User: The target is a dinitrogenase iron-molybdenum cofactor biosynthesis domain-containing protein: MTVAFATDDGINYIDRHFGDADYYDIYEISADGSEFVKRINNTTEEDDDDSGHGDAEKAKGIAGILKVEGVHCTVSKVFGPNLKRIKKKFLCVLFKSGNIETGIETLKENYSSLNSEWEKGEERTFLRYN

The starting binder is a nanobody: QVQLVESGGGVVQAGGSLRLSCAASGSISSADLVAWYRQAPGNVRRLVAAIPRKTNKANYEDSVRGRFTISRDNAENTVSLQMNSLKPEDTAIYYCNVERKIPGSTDNDDSWGQGTQVTVSS

Where do they meet?

Model: The binder's CDR2 and nearby framework cover the target loop from D9 to N12, and binder K54 forms a salt bridge with target D22. CDR3 lies against target Y23 and the strand from R39 to N41, reaching the target's helical I65.

All structures and binding effects here are computed predictions, not experimental measurements. Numbering is sequential along each chain, with no antibody scheme, and "the parent" means the best design so far.

User: Binder D32 grazes target Y23, L33 grazes target D8, D9, Y23 and R39, and G104 grazes target T43. What is your verdict on D32Y, L33M and G104R together?

Model: Unfavourable; predicted binding falls sharply. The mutant has no reliable pose. Three larger side chains may crowd the interface, but none can be singled out.

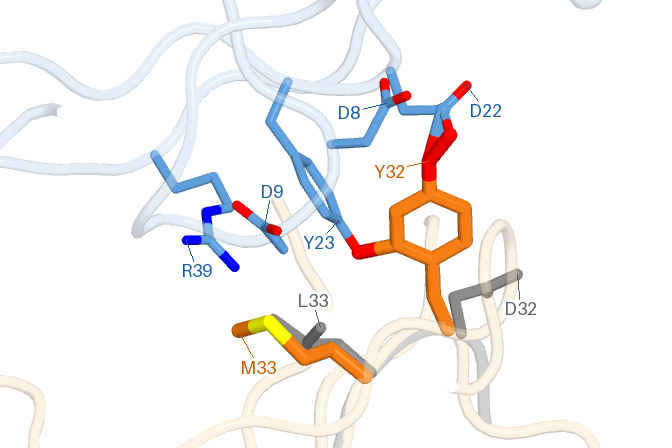
Binder L33M and D32Y near target D9, Y23 and R39, with old side chains gray, new ones orange and target residues blue. Throughout, dashed lines are the polar contacts of just the one model drawn; the discussion ignores those that don't recur across predictions.

User: In CDR3, E99 forms a salt bridge with target R39. Should E99N bind worse than the parent?

Model: No, it is predicted to bind better, and it becomes the parent. The asparagine gives up the salt bridge and hydrogen-bonds to target Y23. A neutral side chain may suit this spot beside an aromatic ring, since a charge is costly to remove from water.

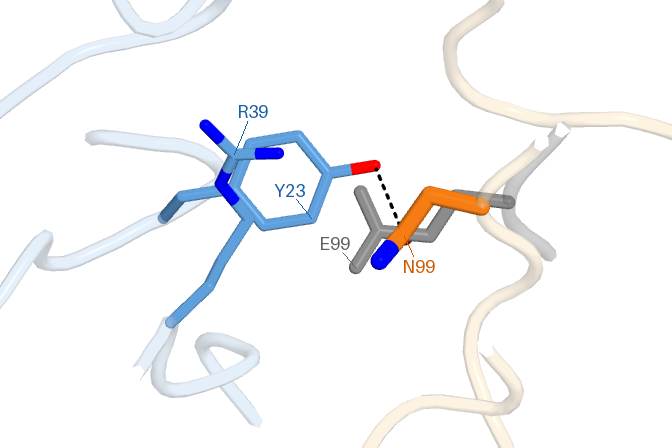
Binder E99N beside target Y23 and R39.

User: N59 in CDR2 hydrogen-bonds to target D9 and N12 and rests against that D9. Say whether N59M raises binding.

Model: It doesn't; it lowers predicted binding, and the pose becomes uncertain. Methionine cannot reproduce an amide's hydrogen bonds, which probably matter against this polar loop.

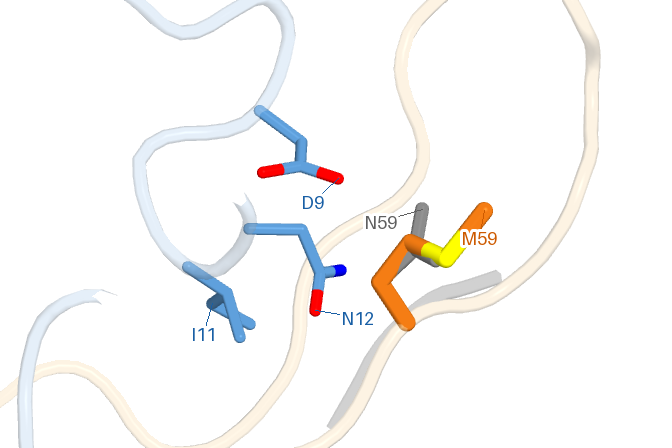
Binder N59M beside target D9, I11 and N12.

User: The next mutant changes that same asparagine, along with the light contacts of binder D32 with target Y23 and binder G104 with target T43. Do D32E, N59L and G104S make a gain-of-binding variant?

Model: No, the predicted loss is large, and no dependable pose emerges. Leucine, like methionine, offers the target loop no side-chain hydrogen bonds, although the other two edits may share the blame.

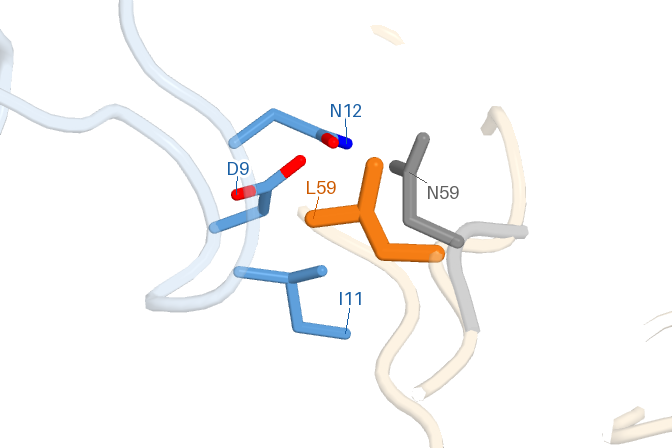
Binder N59L, overlaid on the earlier design's pose, with target D9, I11 and N12.

User: K101 in CDR3 makes a salt bridge with target D22 and lies against target Y23 and N41. Does binding survive K101Y intact?

Model: No, it weakens greatly in the prediction, leaving the binder's placement unresolved. Lysine offers a slim, flexible chain with a positive tip. A tyrosine ring removes the charge and may fit poorly in the same space.

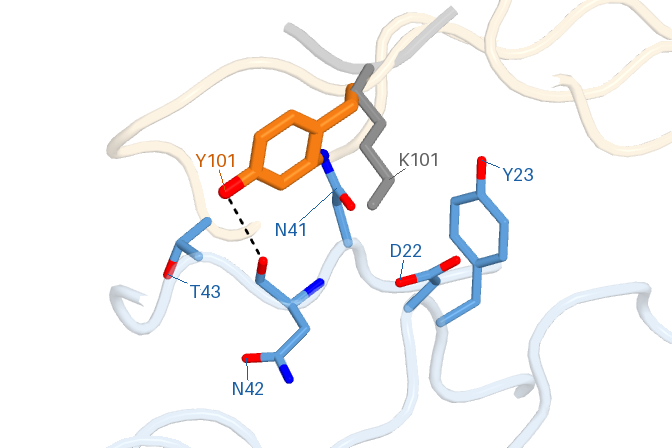
Binder K101Y among target D22, Y23 and N41.

User: I28 in CDR1 has no stable target contact, and D107 in CDR3 only brushes target N41. If I28L and D107Q were made, would binding suffer?

Model: No, predicted binding actually improves, and both edits join the parent. Binder L28 still lacks a stable contact and Q107 still only brushes target N41, so the contacts don't explain the gain. Neither edit can be credited alone.

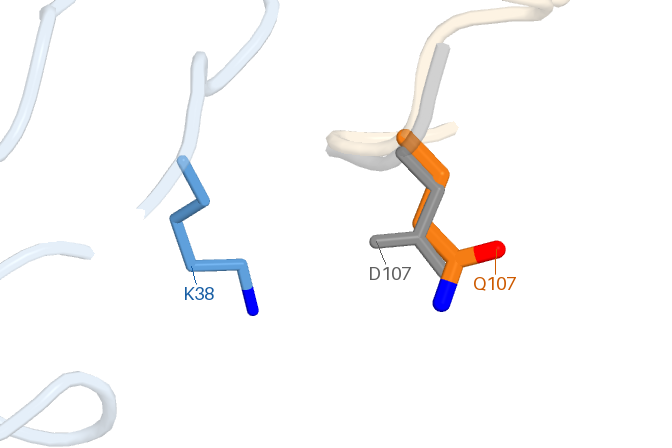
Binder D107Q near target K38.

User: P52 in CDR2 rests on target D9. T106 in CDR3 sits against target I40 and I65, with a backbone-to-backbone hydrogen bond to target N41. How do you judge P52T with T106Y?

Model: Unfavourable; computed binding goes down. Both positions keep their contacts, the tyrosine adds target T43, and binder V44 meets target E35. The extra contacts bring no net benefit and don't reveal which edit is costly.

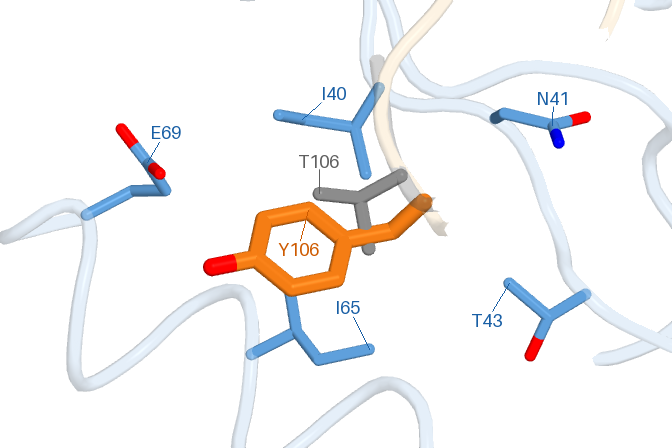
Binder T106Y with target I40, N41, T43 and I65.

User: Binder L33 and P52 both lean on target D9, while binder G104 skims target T43. Should a mutant with L33V, P52M and G104L bind worse than the parent?

Model: Yes, it is expected to bind far worse, and it finds no convincing pose. Reshaping two side chains around target D9 may spoil the fit there, and replacing glycine may restrict CDR3. These effects cannot be separated.

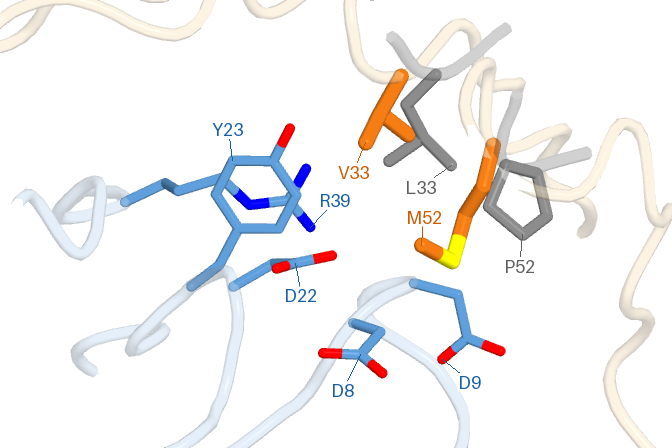
Binder L33V and P52M near target D8, D9 and Y23.

User: Take T106Y alone, replacing the threonine that touches target I40 and I65 and pairs with target N41 through the backbone. Say whether it raises binding.

Model: It doesn't; modelled binding drops. The tyrosine retains those contacts and reaches target T43 and I62, while binder V44 again meets target E35. The contacts don't account for the loss; perhaps this parent's loop accommodates the ring only with strain.

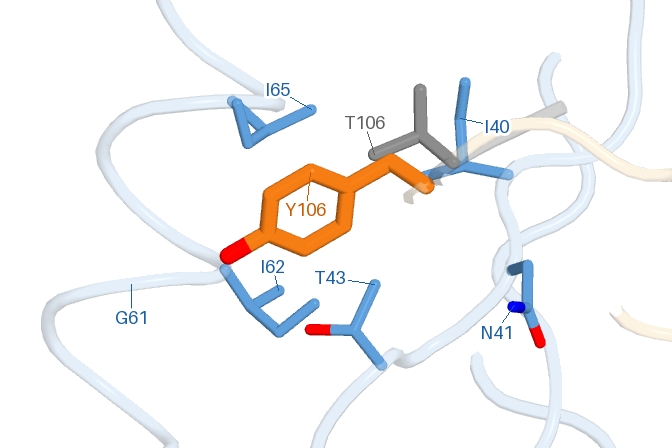
Binder T106Y with target I40, T43, I62 and I65.

User: Binder N108 hydrogen-bonds to the backbone of target R39, and binder P52 sits on target D9. Should P52T with N108G count as a gain of binding?

Model: No, it is predicted to lose heavily, with no trustworthy pose. Glycine removes the side chain that bonds to the target strand, while losing proline may loosen CDR2. This pair alone cannot apportion the damage.

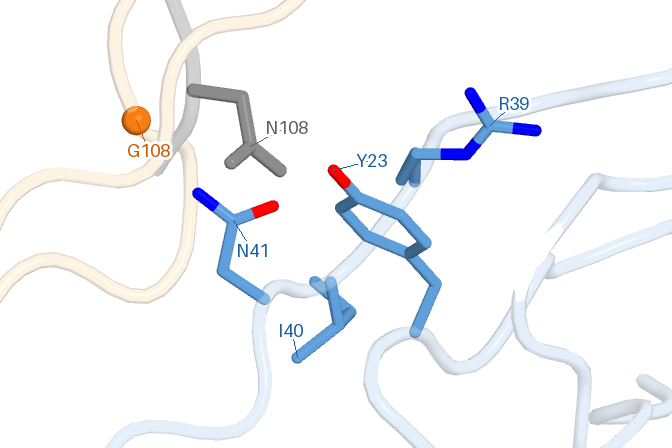
Binder N108G near target R39, I40 and N41.

User: Does binding survive P52T by itself, replacing only the proline against target D9?

Model: No, predicted binding weakens. Threonine still touches target D9, so proline's value may lie in its ring holding CDR2 in shape. The loss is smaller than with N108G included, suggesting that the glycine adds harm in that pairing.

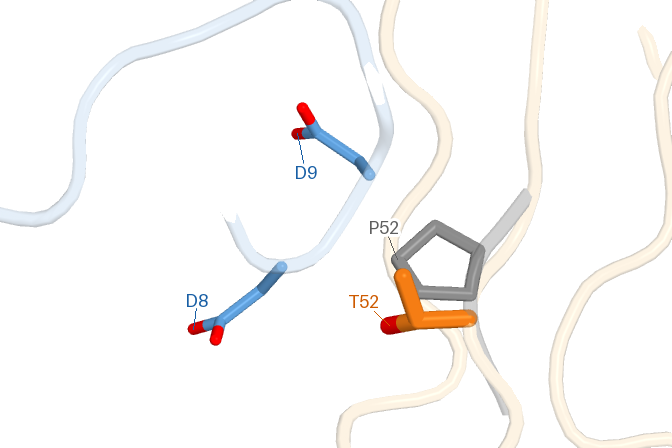
Binder P52T beside target D8 and D9.

User: I102 in CDR3 makes only glancing contact with target N41. Would binding suffer with I102F?

Model: Yes, severely, according to the prediction, and the pose is no longer well defined. So faint a contact doesn't explain it. The isoleucine may instead support the shape of CDR3 in a way that a flat, larger ring cannot.

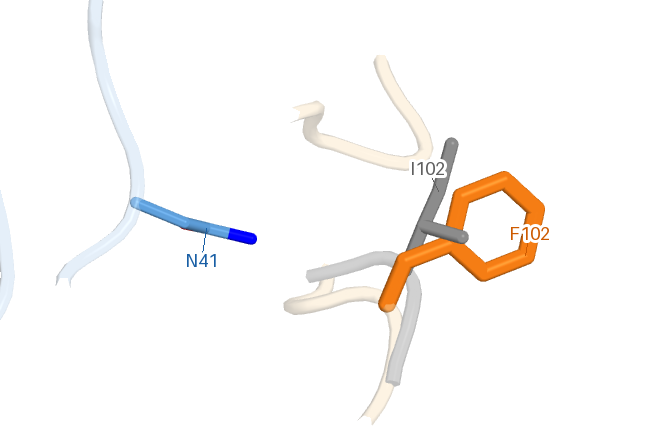
Binder I102F near target N41.

User: L33 in CDR1 presses against target D9. What verdict would you give L33H?

Model: Unfavourable; computed binding falls steeply, and the binder cannot be placed with confidence. Histidine's rigid, polar ring may fit poorly where leucine sits. The mutants carrying methionine or valine here also lose, but this one isolates the position.

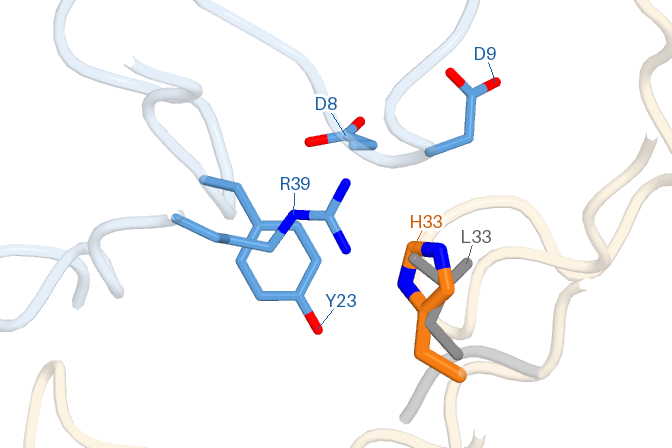
Binder L33H, overlaid on the earlier design's pose, with target D8, D9, Y23 and R39.

User: Binder T106 contacts target I40, N41 and I65, binder N108 bonds to the backbone of target R39, and binder D110 has no lasting contact. Should T106Y, N108G and D110Q together bind worse than the parent?

Model: No, they are predicted to bind better, and all three carry forward. Binder Y106 lies against target I40, T43 and I65 and keeps its backbone pairing with target N41. Binder G108 merely grazes that N41, while Q110 takes over the bond to the backbone of target R39.

Elsewhere, binder L33 gains target Y23, V44 gains target E35, and binder N99 hydrogen-bonds to target N41 as binder S105 loses its bond there. Since T106Y alone loses, context matters: glycine may let the loop adjust to the ring while glutamine replaces the lost anchor.

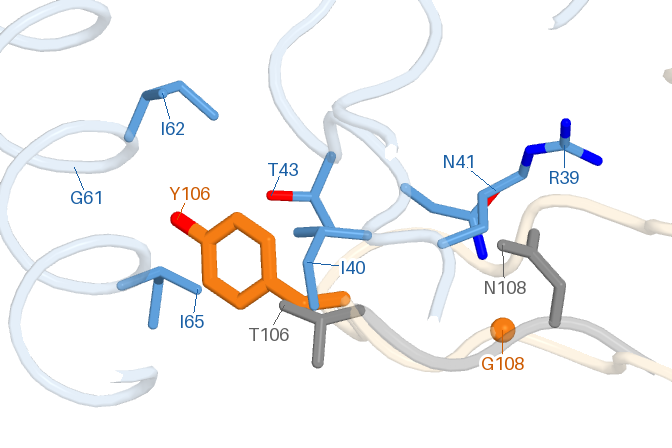
Binder T106Y and N108G with target R39, I40, N41, T43 and I65.

User: Binder N99 now hydrogen-bonds to target N41. Say whether N99Y raises binding.

Model: It does in the prediction, making this the new parent. Tyrosine keeps a hydrogen bond to target N41 and nestles against target Y23, R39 and N41. It probably fills the space better while remaining uncharged.

Binder L33 also reaches target R39, Y106 reaches target G61, and S105 regains its backbone bond to target N41. In exchange, binder K54 and K101 lose packing against target D22, and K101 loses a hydrogen bond to that residue's backbone.

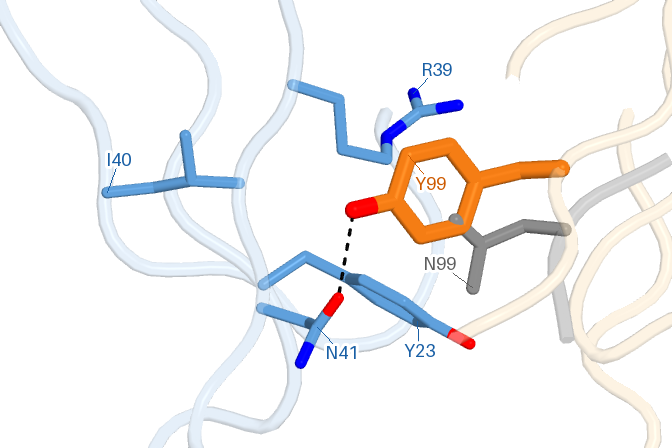
Binder N99Y among target Y23, R39 and N41.

User: Binder S105 bonds to target N41 through its own backbone. Is S105G a gain-of-binding variant?

Model: No, predicted binding is about level, so the parent stays. Glycine makes the same bond, which suggests the serine side chain is dispensable. Binder Y99 adds a bond to the backbone of target N41, and binder Y106 trades target T43, G61 and I62 for target I40 and a hydrogen bond to target E69.

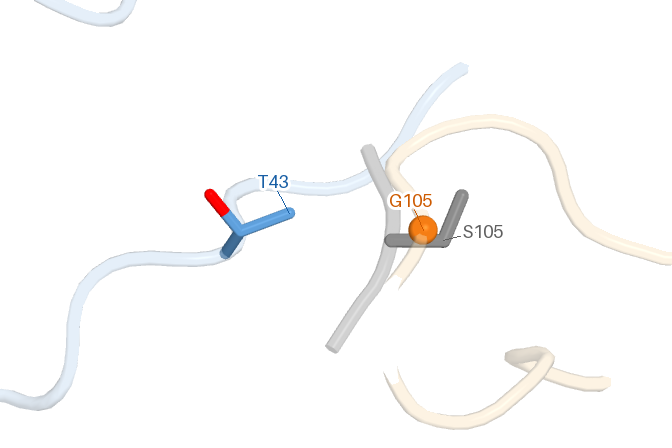
Binder S105G near target T43.

User: Binder L33 touches target D9, Y23 and R39; binder Y99 engages target Y23, R39 and N41; and binder Q107 now hydrogen-bonds to target K38 and E69. Does binding survive L33R, Y99E and Q107W intact?

Model: No, modelled binding weakens drastically, with no credible pose. Arginine puts a positive charge near target R39, glutamate removes the ring's packing, and tryptophan cannot both donate and accept hydrogen bonds as glutamine does. Any of these could contribute.

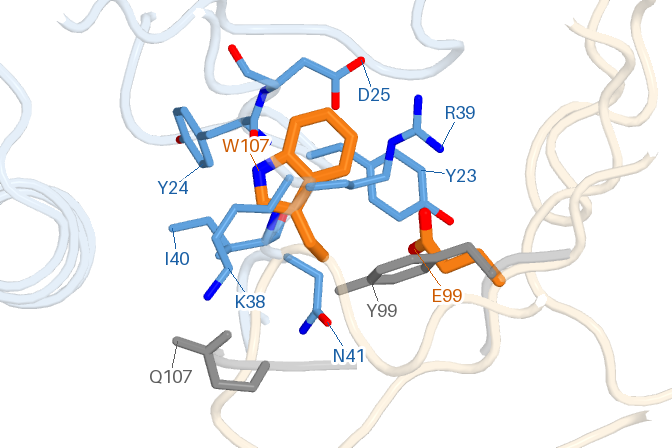
Binder Q107W and Y99E, overlaid on the earlier design's pose, with target Y23, K38, R39 and N41.

User: Which design is best overall?

Model: The one carrying I28L, E99Y, T106Y, D107Q, N108G and D110Q, which has a confidently modelled interface and is predicted to bind far better than the start: QVQLVESGGGVVQAGGSLRLSCAASGSLSSADLVAWYRQAPGNVRRLVAAIPRKTNKANYEDSVRGRFTISRDNAENTVSLQMNSLKPEDTAIYYCNVYRKIPGSYQGDQSWGQGTQVTVSS

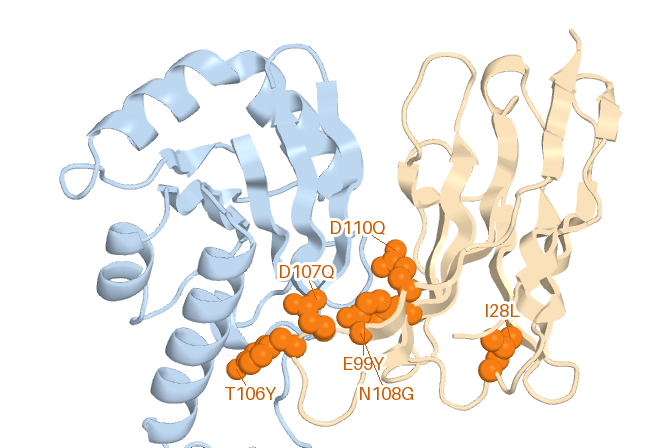
The final complex, with the target pale blue, the binder pale orange and side chains that differ from the start as orange spheres.

User: What does this target want from a binder?

Model: The predictions favour a CDR3 that holds target N41 through backbone bonds from binder positions 105 and 106, with serine or glycine serving at 105. Binder position 99 does best with an uncharged, hydrogen-bonding aromatic against target Y23, R39 and N41.

Tyrosine at binder 106 reaches the target helix at G61, I62 and I65, but is favoured only alongside binder G108 and Q110. Glutamines at binder 107 and 110 both belong to improved combinations, though neither is tested alone. In the final model, the first bonds to target K38 and E69 and the second rests on target F36.

The predictions also favour keeping binder L33, P52 and N59 around target D9, for aliphatic packing, rigidity and hydrogen bonding respectively, along with binder K101 and I102. They argue against aromatic replacements at binder 33, 101 or 102, hydrophobic ones at 59, and assuming that more contacts mean better binding.